# A two-helix minibinder against a bacterial NERD domain-containing protein

The surface the binder covered on this bacterial NERD domain-containing protein was made of a helix near the N-terminus, a helix near the C-terminus and the tail that follows it. The binder, an 86-residue minibinder, lay across it with two helices. None of these binders was made or assayed, so the structures and binding effects are all predictions.

Target sequence: MESISGENGNLRGYIFELFVSSQICNFYGYGNVRINKEYKINGKHAEADVVLETNDDIYIVECKNVKTLPSMEVSLWMKTRVPIINSYYKSNNPDNKNIHHRLWVTGNIYPKDINRLDKFKCNNKKIDVDYLFGQSLDDFFYQKKQVFNLYRKVISPDYKKGQIPDFDL

Starting binder sequence: MSLSKKAKRRKLQKKVNAPVIRKLKRIKSKIENAIQDFKDQLQFLLDNGLEENDKGWTPDEFRSWIAYLEQRAAGLQDIIDALEAE

Predicted structure:
């Protein structure tokens, strides 16, 4: 049985990416904002949900609108996407901008995965990685809380039970 | 912050928001199309005295989904309005 909630989850996830893309300059300064940037280097592929490039900095943000982030998604970001994107900028950063990797999760991260993320950050101090989830992410969005609350009305899990309508988005 | 610097920041924020607003409007339009489709299917059941469609959906199920989708479309409009005011 195919999960109909997966299609509704894709829409809510995309809307959260749109929130981040509309507001990220208010957190880090104005620059060029891209959604779903694809990276290719040495035959490897990665996507980043939102990328902000300012004069001195590049912020690569993975946006997850989920109740609890699956451990596989932490592994994918930490072990695959970050290394590929970081490798890309080693060869494609002529202005020598600072590279910042961010994982933003509206819901929870399992305690064991928090330990994995903290260890990855500690063991790779030359790579600026960080994460925010749940209340810490809400606190980070505080100055845009009213706008984020509008998005939450649309991105929150649907309490309507039953089959979600099949429509092309 | 000077009035000139505040005006420059608003102009830059409008440039950031423009593609987001367009994408939100497209999503809202797709939801509105689904609402109209469900209204048409509901009306077909009512016009023909049918208790359900070929997938087992009743008139009440169509009404429930229409209300849900209308709430989501209204929420998207609230976001669009807020971004346009920035």
């Amino acid at each position: 049985m195919e999960s109909i909630s997966g299609e509704n989850g894709n829409l809510r996830g995309y809307i959260f990416e749109l929130f981040v893309s509309s507001q990220i300059c208010n957190f880090y300064g104005y620059g060029n904002v891209r959604i779903n940037k694809e990276y290719k280097i040495n035959g490897k592929h990665a996507e980043a949900d939102v990328v902000l490039e300012t004069n001195d900095d590049i912020y690569i943000v993975e946006c997850k609108n989920v109740k609890t982030l699956p451990s596989m998604e932490v592994s994918l970001w930490m072990k695959t996407r970050v290394p590929i994107i970081n490798s890309y900028y080693k060869s494609n950063n002529p202005d020598n901008k600072n590279i910042h990797h961010r994982l933003w999760v509206t819901g929870n991260i399992y305690p064991k995965d928090i330990n994995r993320l903290d260890k990855f950050k500690c063991n790779n101090k030359k790579i600026d990685v960080d994460y925010l989830f749940g209340q810490s992410l809400d606190d980070f969005f505080y100055q845009k809380k009213q706008v984020f609350n509008l998005y939450r009305k649309v991105i929150s899990p649907d309490y309507k039970k039953g089959q979600i309508p099949d429509f092309d988005l | 912050m000077s009035l000139s610097k505040k005006a420059k920041r608003r102009k830059l924020q409008k440039k950031v928001n423009a593609p987001v607003i367009r994408k939100l409007k497209r999503i809202k339009s797709k939801i509105e199309n689904a609402i109209q489709d469900f209204k048409d299917q509901l009306q077909f059941l009512l016009d023909n005295g049918l208790e359900e469609n070929d997938k087992g959906w009743t008139p009440d199920e169509f009404r429930s989904w229409i209300a849900y989708l209308e709430q989501r479309a209204a929420g998207l409009q609230d976001i669009i309005d807020a971004l346009e005011a920035e």

Each mutant was built on the template, meaning the best design up to that point, and compared with it.

## The middle of the interface

The first mutant changed A to E at position 67 and R to F at position 72. Binder A67 had no steady contact, and R72 only grazed target N8, L11, R12 and V154. Predicted binding went up, and this became the template. E67 still made no lasting contact, but F72 packed against target L11, I15, V154 and I164, while binder Y68 gained a hydrogen bond to target R12. An aromatic ring probably suited this greasy patch better than a charge, although the mutations were not tested separately.

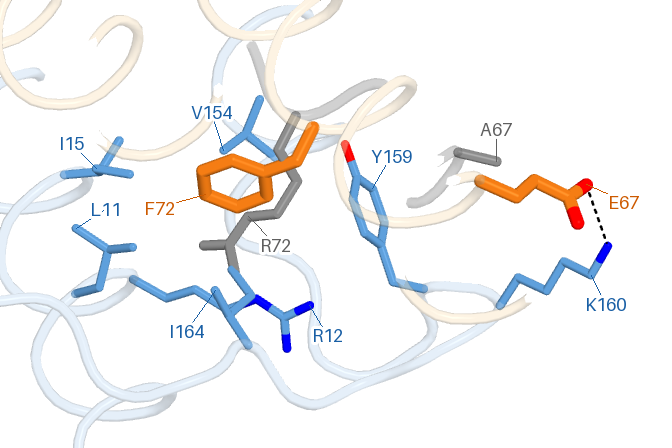
R to F at 72 and A to E at 67 near target L11, I15, V154 and I164, with old side chains gray, new ones orange and target residues blue. Each close-up shows one of several predicted models, with close polar atoms joined by dashes; the text counts only contacts that most of the models share.

Next came V to W at position 20, which rested on target L18 and S22, and F to I at position 72, in that greasy patch. The models suggested this pair would render the binder far less potent. No reliable pose emerged. Tryptophan may have been too bulky, or isoleucine too short to replace the ring.

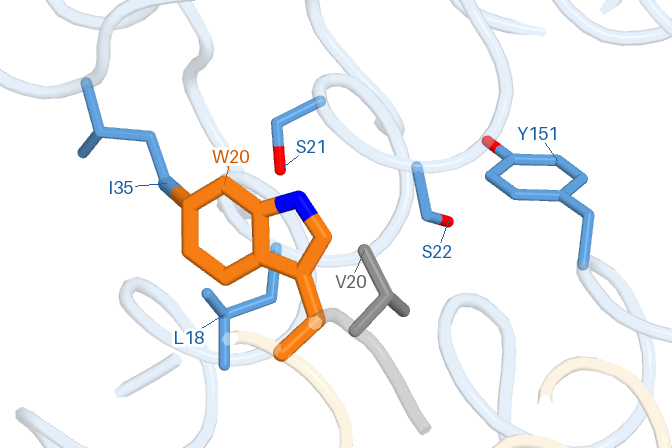
V to W at 20, beside target L18, S21 and S22.

Another mutant combined N to Y at position 17, which brushed target S22, with W to E at position 65, which lay against target K161, Q163, I164 and P165. Computed binding was about the same, and the template stayed. Y17 packed on target S22 and hydrogen-bonded to N26, while E65 held nothing steadily. A gain may have offset a loss.

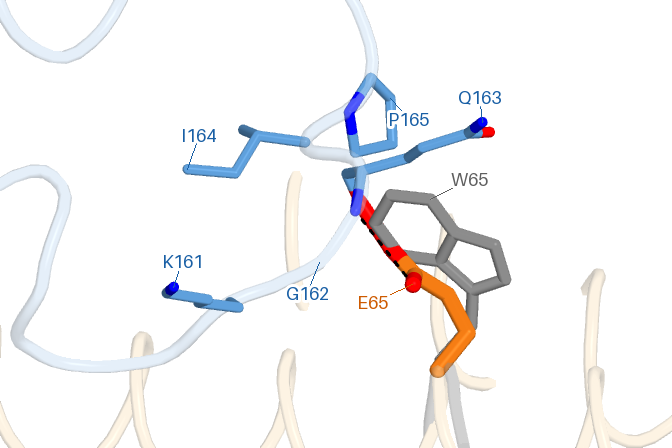
W to E at 65, beside target K161 through P165.

## The tail and the edges

L to V at position 69 was paired with E to R at position 86. Binder L69 touched target F167, and E86 formed a salt bridge with target K144. Predicted binding fell far below the template's, and the binder could not be placed with confidence. Arginine could have been repelled by the lysine, and valine is a poor helix former, but their shares could not be separated.

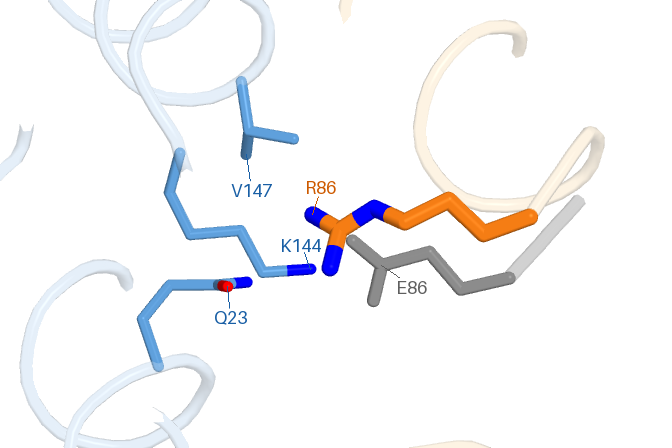
E to R at 86, laid onto the template's pose, near target Q23, K144 and V147.

The following mutant changed L to E at position 12, against target Y30, and A to R at position 34, against target F167. These were expected to make the binder more potent, and both were carried forward. E12 still leaned on target Y30. R34 hydrogen-bonded to the backbone of target P165 and packed on D166, which also gained a salt bridge to binder K55. A long, positive side chain plausibly suited the acidic tail and its exposed carbonyls.

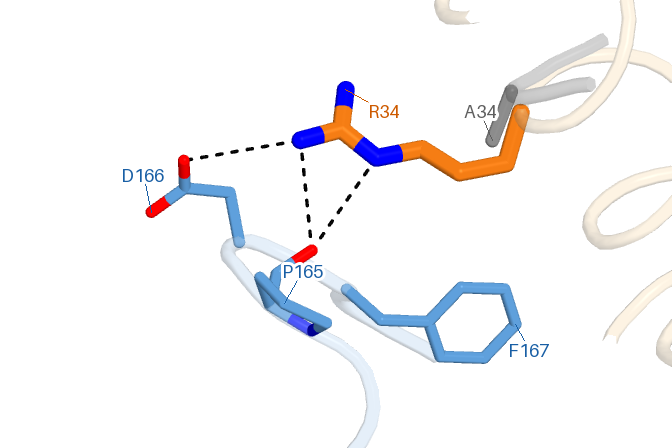
A to R at 34, beside target P165, D166 and F167.

Then came K to V at position 30, which lay along target F167 and L169, and I to T at position 79, which sat on target L150, Y151 and V154. Modelled binding was far weaker, with no trustworthy pose. Valine lacks lysine's reach and charge, and threonine brings a hydroxyl to a hydrophobic site, so either could have been responsible.

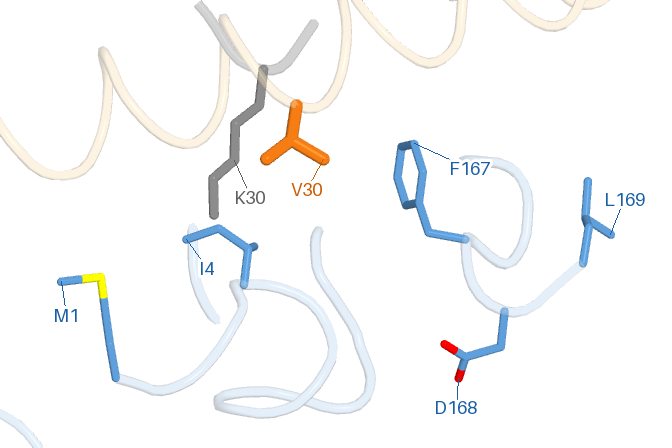
K to V at 30, near target F167, D168 and L169.

S to D at position 64 went in with L to I at position 69. Binder S64 hydrogen-bonded to target K161, and L69 now touched target I164. Predicted binding was flat, so neither was kept. D64 only skimmed target K161, while I69 preserved the I164 contact. That hydrogen bond looked dispensable, and branching at 69 tolerable.

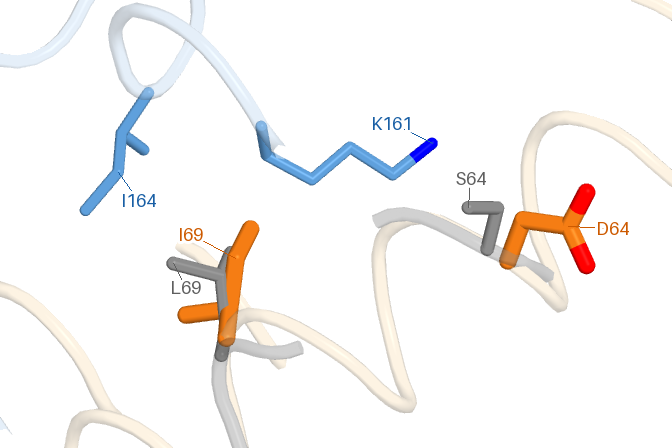
L to I at 69 and S to D at 64, with target K161 and I164.

The next mutant changed E to A at position 12, on target Y30, and R to A at position 34, on target P165 and D166. By prediction, this left the binder less potent than the template. A12 still met target Y30, but A34 returned to target F167, and binder K55 lost its salt bridge. Since every residue tried at 12 reached Y30, the arginine was the likelier source of the earlier gain.

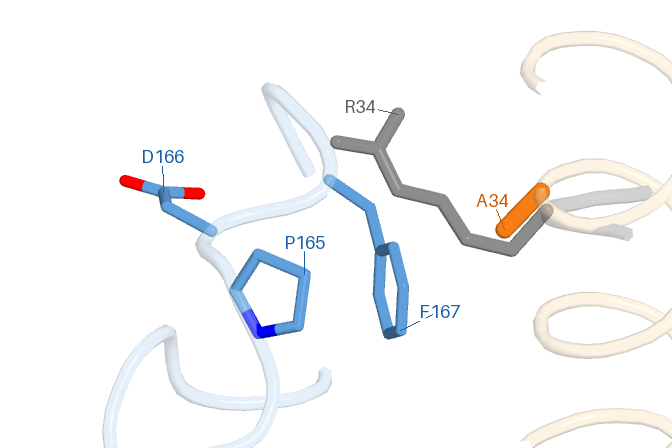
R to A at 34, beside target P165, D166 and F167.

## The faces of the two target helices

L to M at position 24, on target L18, was combined with I to F at position 27, on target L11 and Y14. Computed binding was much weaker. Both kept their partners and F27 added target I15, but the binder shifted, and its K30 and R34 lost packing against the tail. The larger ring may have levered the helix out of place.

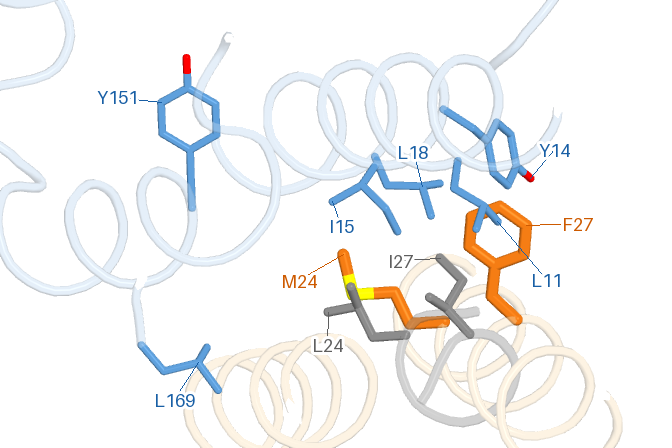
I to F at 27 and L to M at 24, against target L11, Y14, I15 and L18.

Another pair was K to M at position 30, beside target F167 and L169, and F to L at position 72, on target L11, I15 and V154. Predicted binding went down. M30 found no stable partner, L72 retained only target V154, and binder R34 and K55 let go of the tail. Leucine apparently could not bridge the two target helices as phenylalanine had, though losing the lysine may also have mattered.

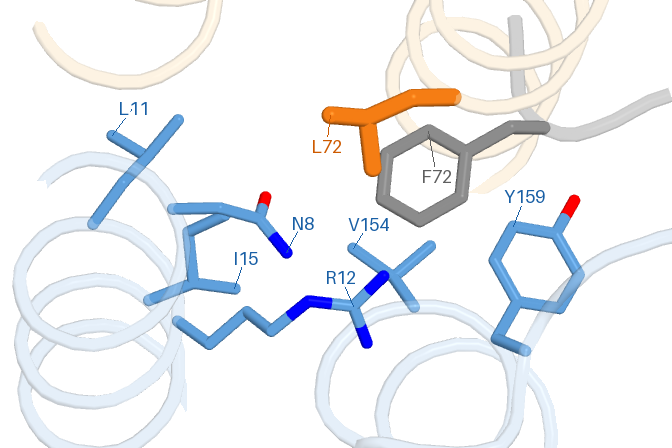
F to L at 72, among target L11, I15 and V154.

W to E at position 65 returned, now with I to L at position 79. Binder W65 covered target K161, I164 and P165, and I79 covered target L150, Y151 and V154. The expected result was a far less potent binder. The pose moved, E65 again sat idle, and L79 kept only target L150. The earlier neutral result with E65 pointed toward the change in shape at 79, but that mutant also had Y17 and a different template.

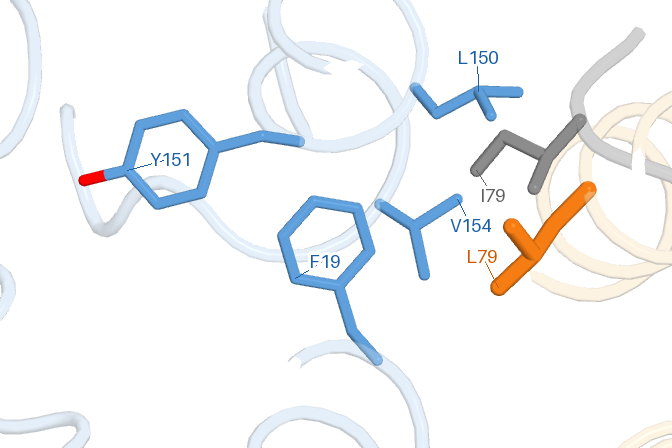
I to L at 79, near target L150, Y151 and V154.

The next mutant changed S to Y at position 64, hydrogen-bonded to target K161, and L to F at position 83, at the fringe of target S22, Q23 and Y151. Modelled binding was far weaker. Y64 hardly reached target K161, F83 pressed on target S22 and Y151, and the binder was displaced. D64 had lost the same hydrogen bond without an overall penalty, so added bulk seemed the likelier cause.

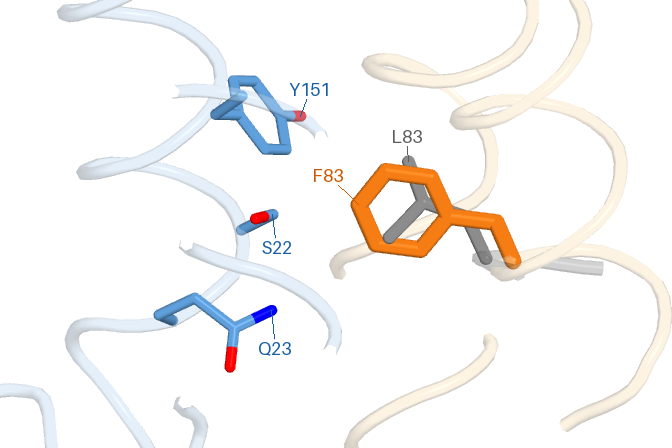
L to F at 83, beside target S22, Q23 and Y151.

R to T at position 34, which held target P165 and D166, came with I to V at position 79, which lay on target L150, Y151 and V154. Predicted binding dropped steeply. T34 settled on target F167, binder K55 lost its salt bridge, and V79 touched only target L150. Both shorter side chains probably gave up useful reach.

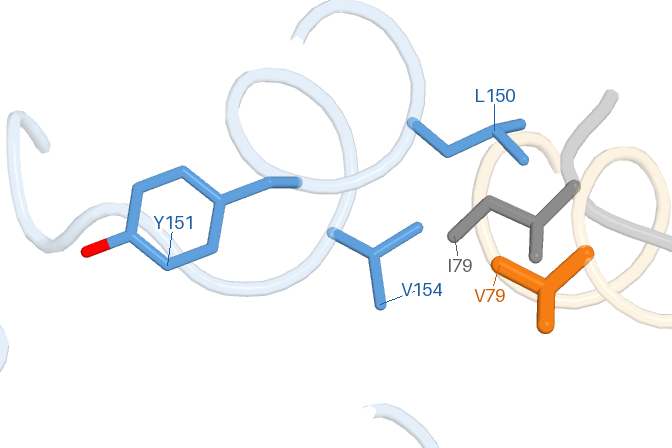
I to V at 79, near target L150, Y151 and V154.

## The polar rim

K to Q at position 23, on target L18, was paired with G to N at position 75, which scarcely met target V154. These were predicted to make the binder more potent, and the mutant became the template. Q23 kept target L18 and added packing and a hydrogen bond with Y14, while N75 packed on target K153 and V154. Both amides seemed to suit partly exposed sites, and replacing glycine may have steadied the helix.

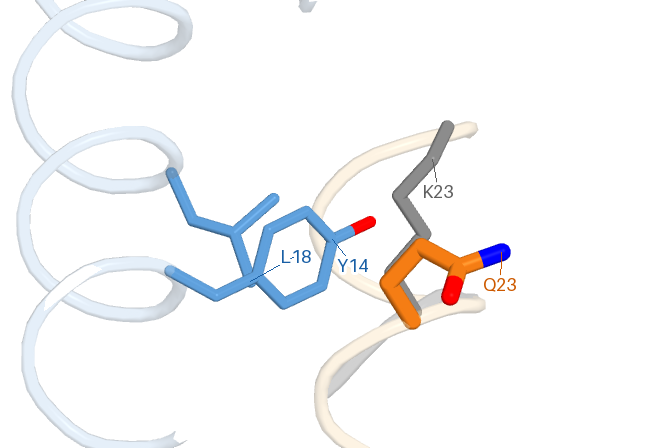
K to Q at 23, beside target Y14 and L18.

V to I at position 20, on target L18 and S22, was then combined with Y to H at position 68, which hydrogen-bonded to target R12 and packed on Y159 and K161. Computed binding was weaker. I20 added target S21, and H68 turned to hydrogen-bond with the backbone of target K161, G162 and Q163. These new bonds evidently did not compensate, perhaps because the link to target R12 was gone.

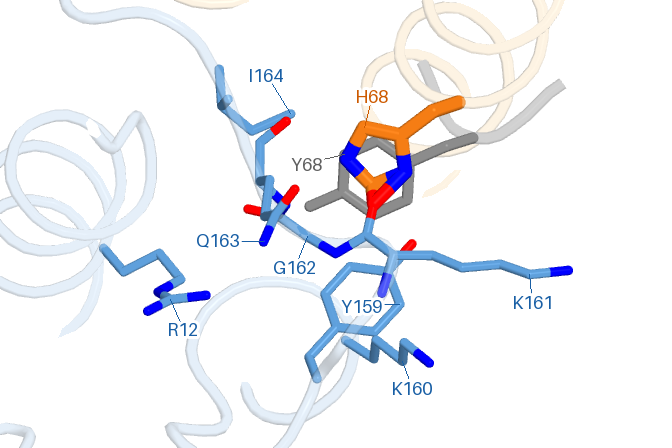
Y to H at 68, among target R12, Y159 and K161 through I164.

## What the target wants

The best design carried E12, Q23, R34, E67, F72 and N75. It was predicted to bind far better than the starting design, with a confidently modelled interface.

Final binder sequence: MSLSKKAKRRKEQKKVNAPVIRQLKRIKSKIENRIQDFKDQLQFLLDNGLEENDKGWTPDEFRSWIEYLEQFAANLQDIIDALEAE

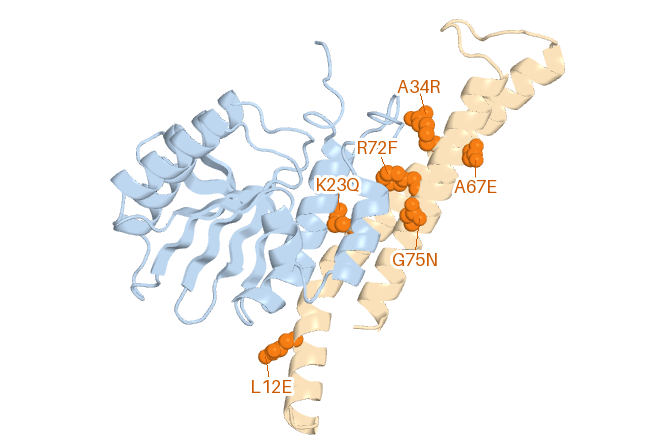
The final complex, target pale blue and binder pale orange, with side chains that differ from the start as orange spheres.

Mutations came in pairs, so individual preferences remained inferences. The predictions favored a closely fitted hydrophobic core: binder F72 spanning target L11, I15 and V154, binder I79 on target L150 and Y151, and binder V20, L24 and I27 along target L11, Y14 and L18. For the acidic tail, they favored long, positive side chains at binder positions 30, 34 and 55. At the rim, they favored amides at binder 23 and 75, tyrosine at 68 toward target R12, and glutamate at 86 facing target K144.

They disfavored mutants that put aromatic bulk at binder 20, 27, 64 or 83, shortened 34, gave up the ring at 72 or replaced I79, even with leucine or valine. Extra contacts did not reliably help, especially when the binder shifted to make them.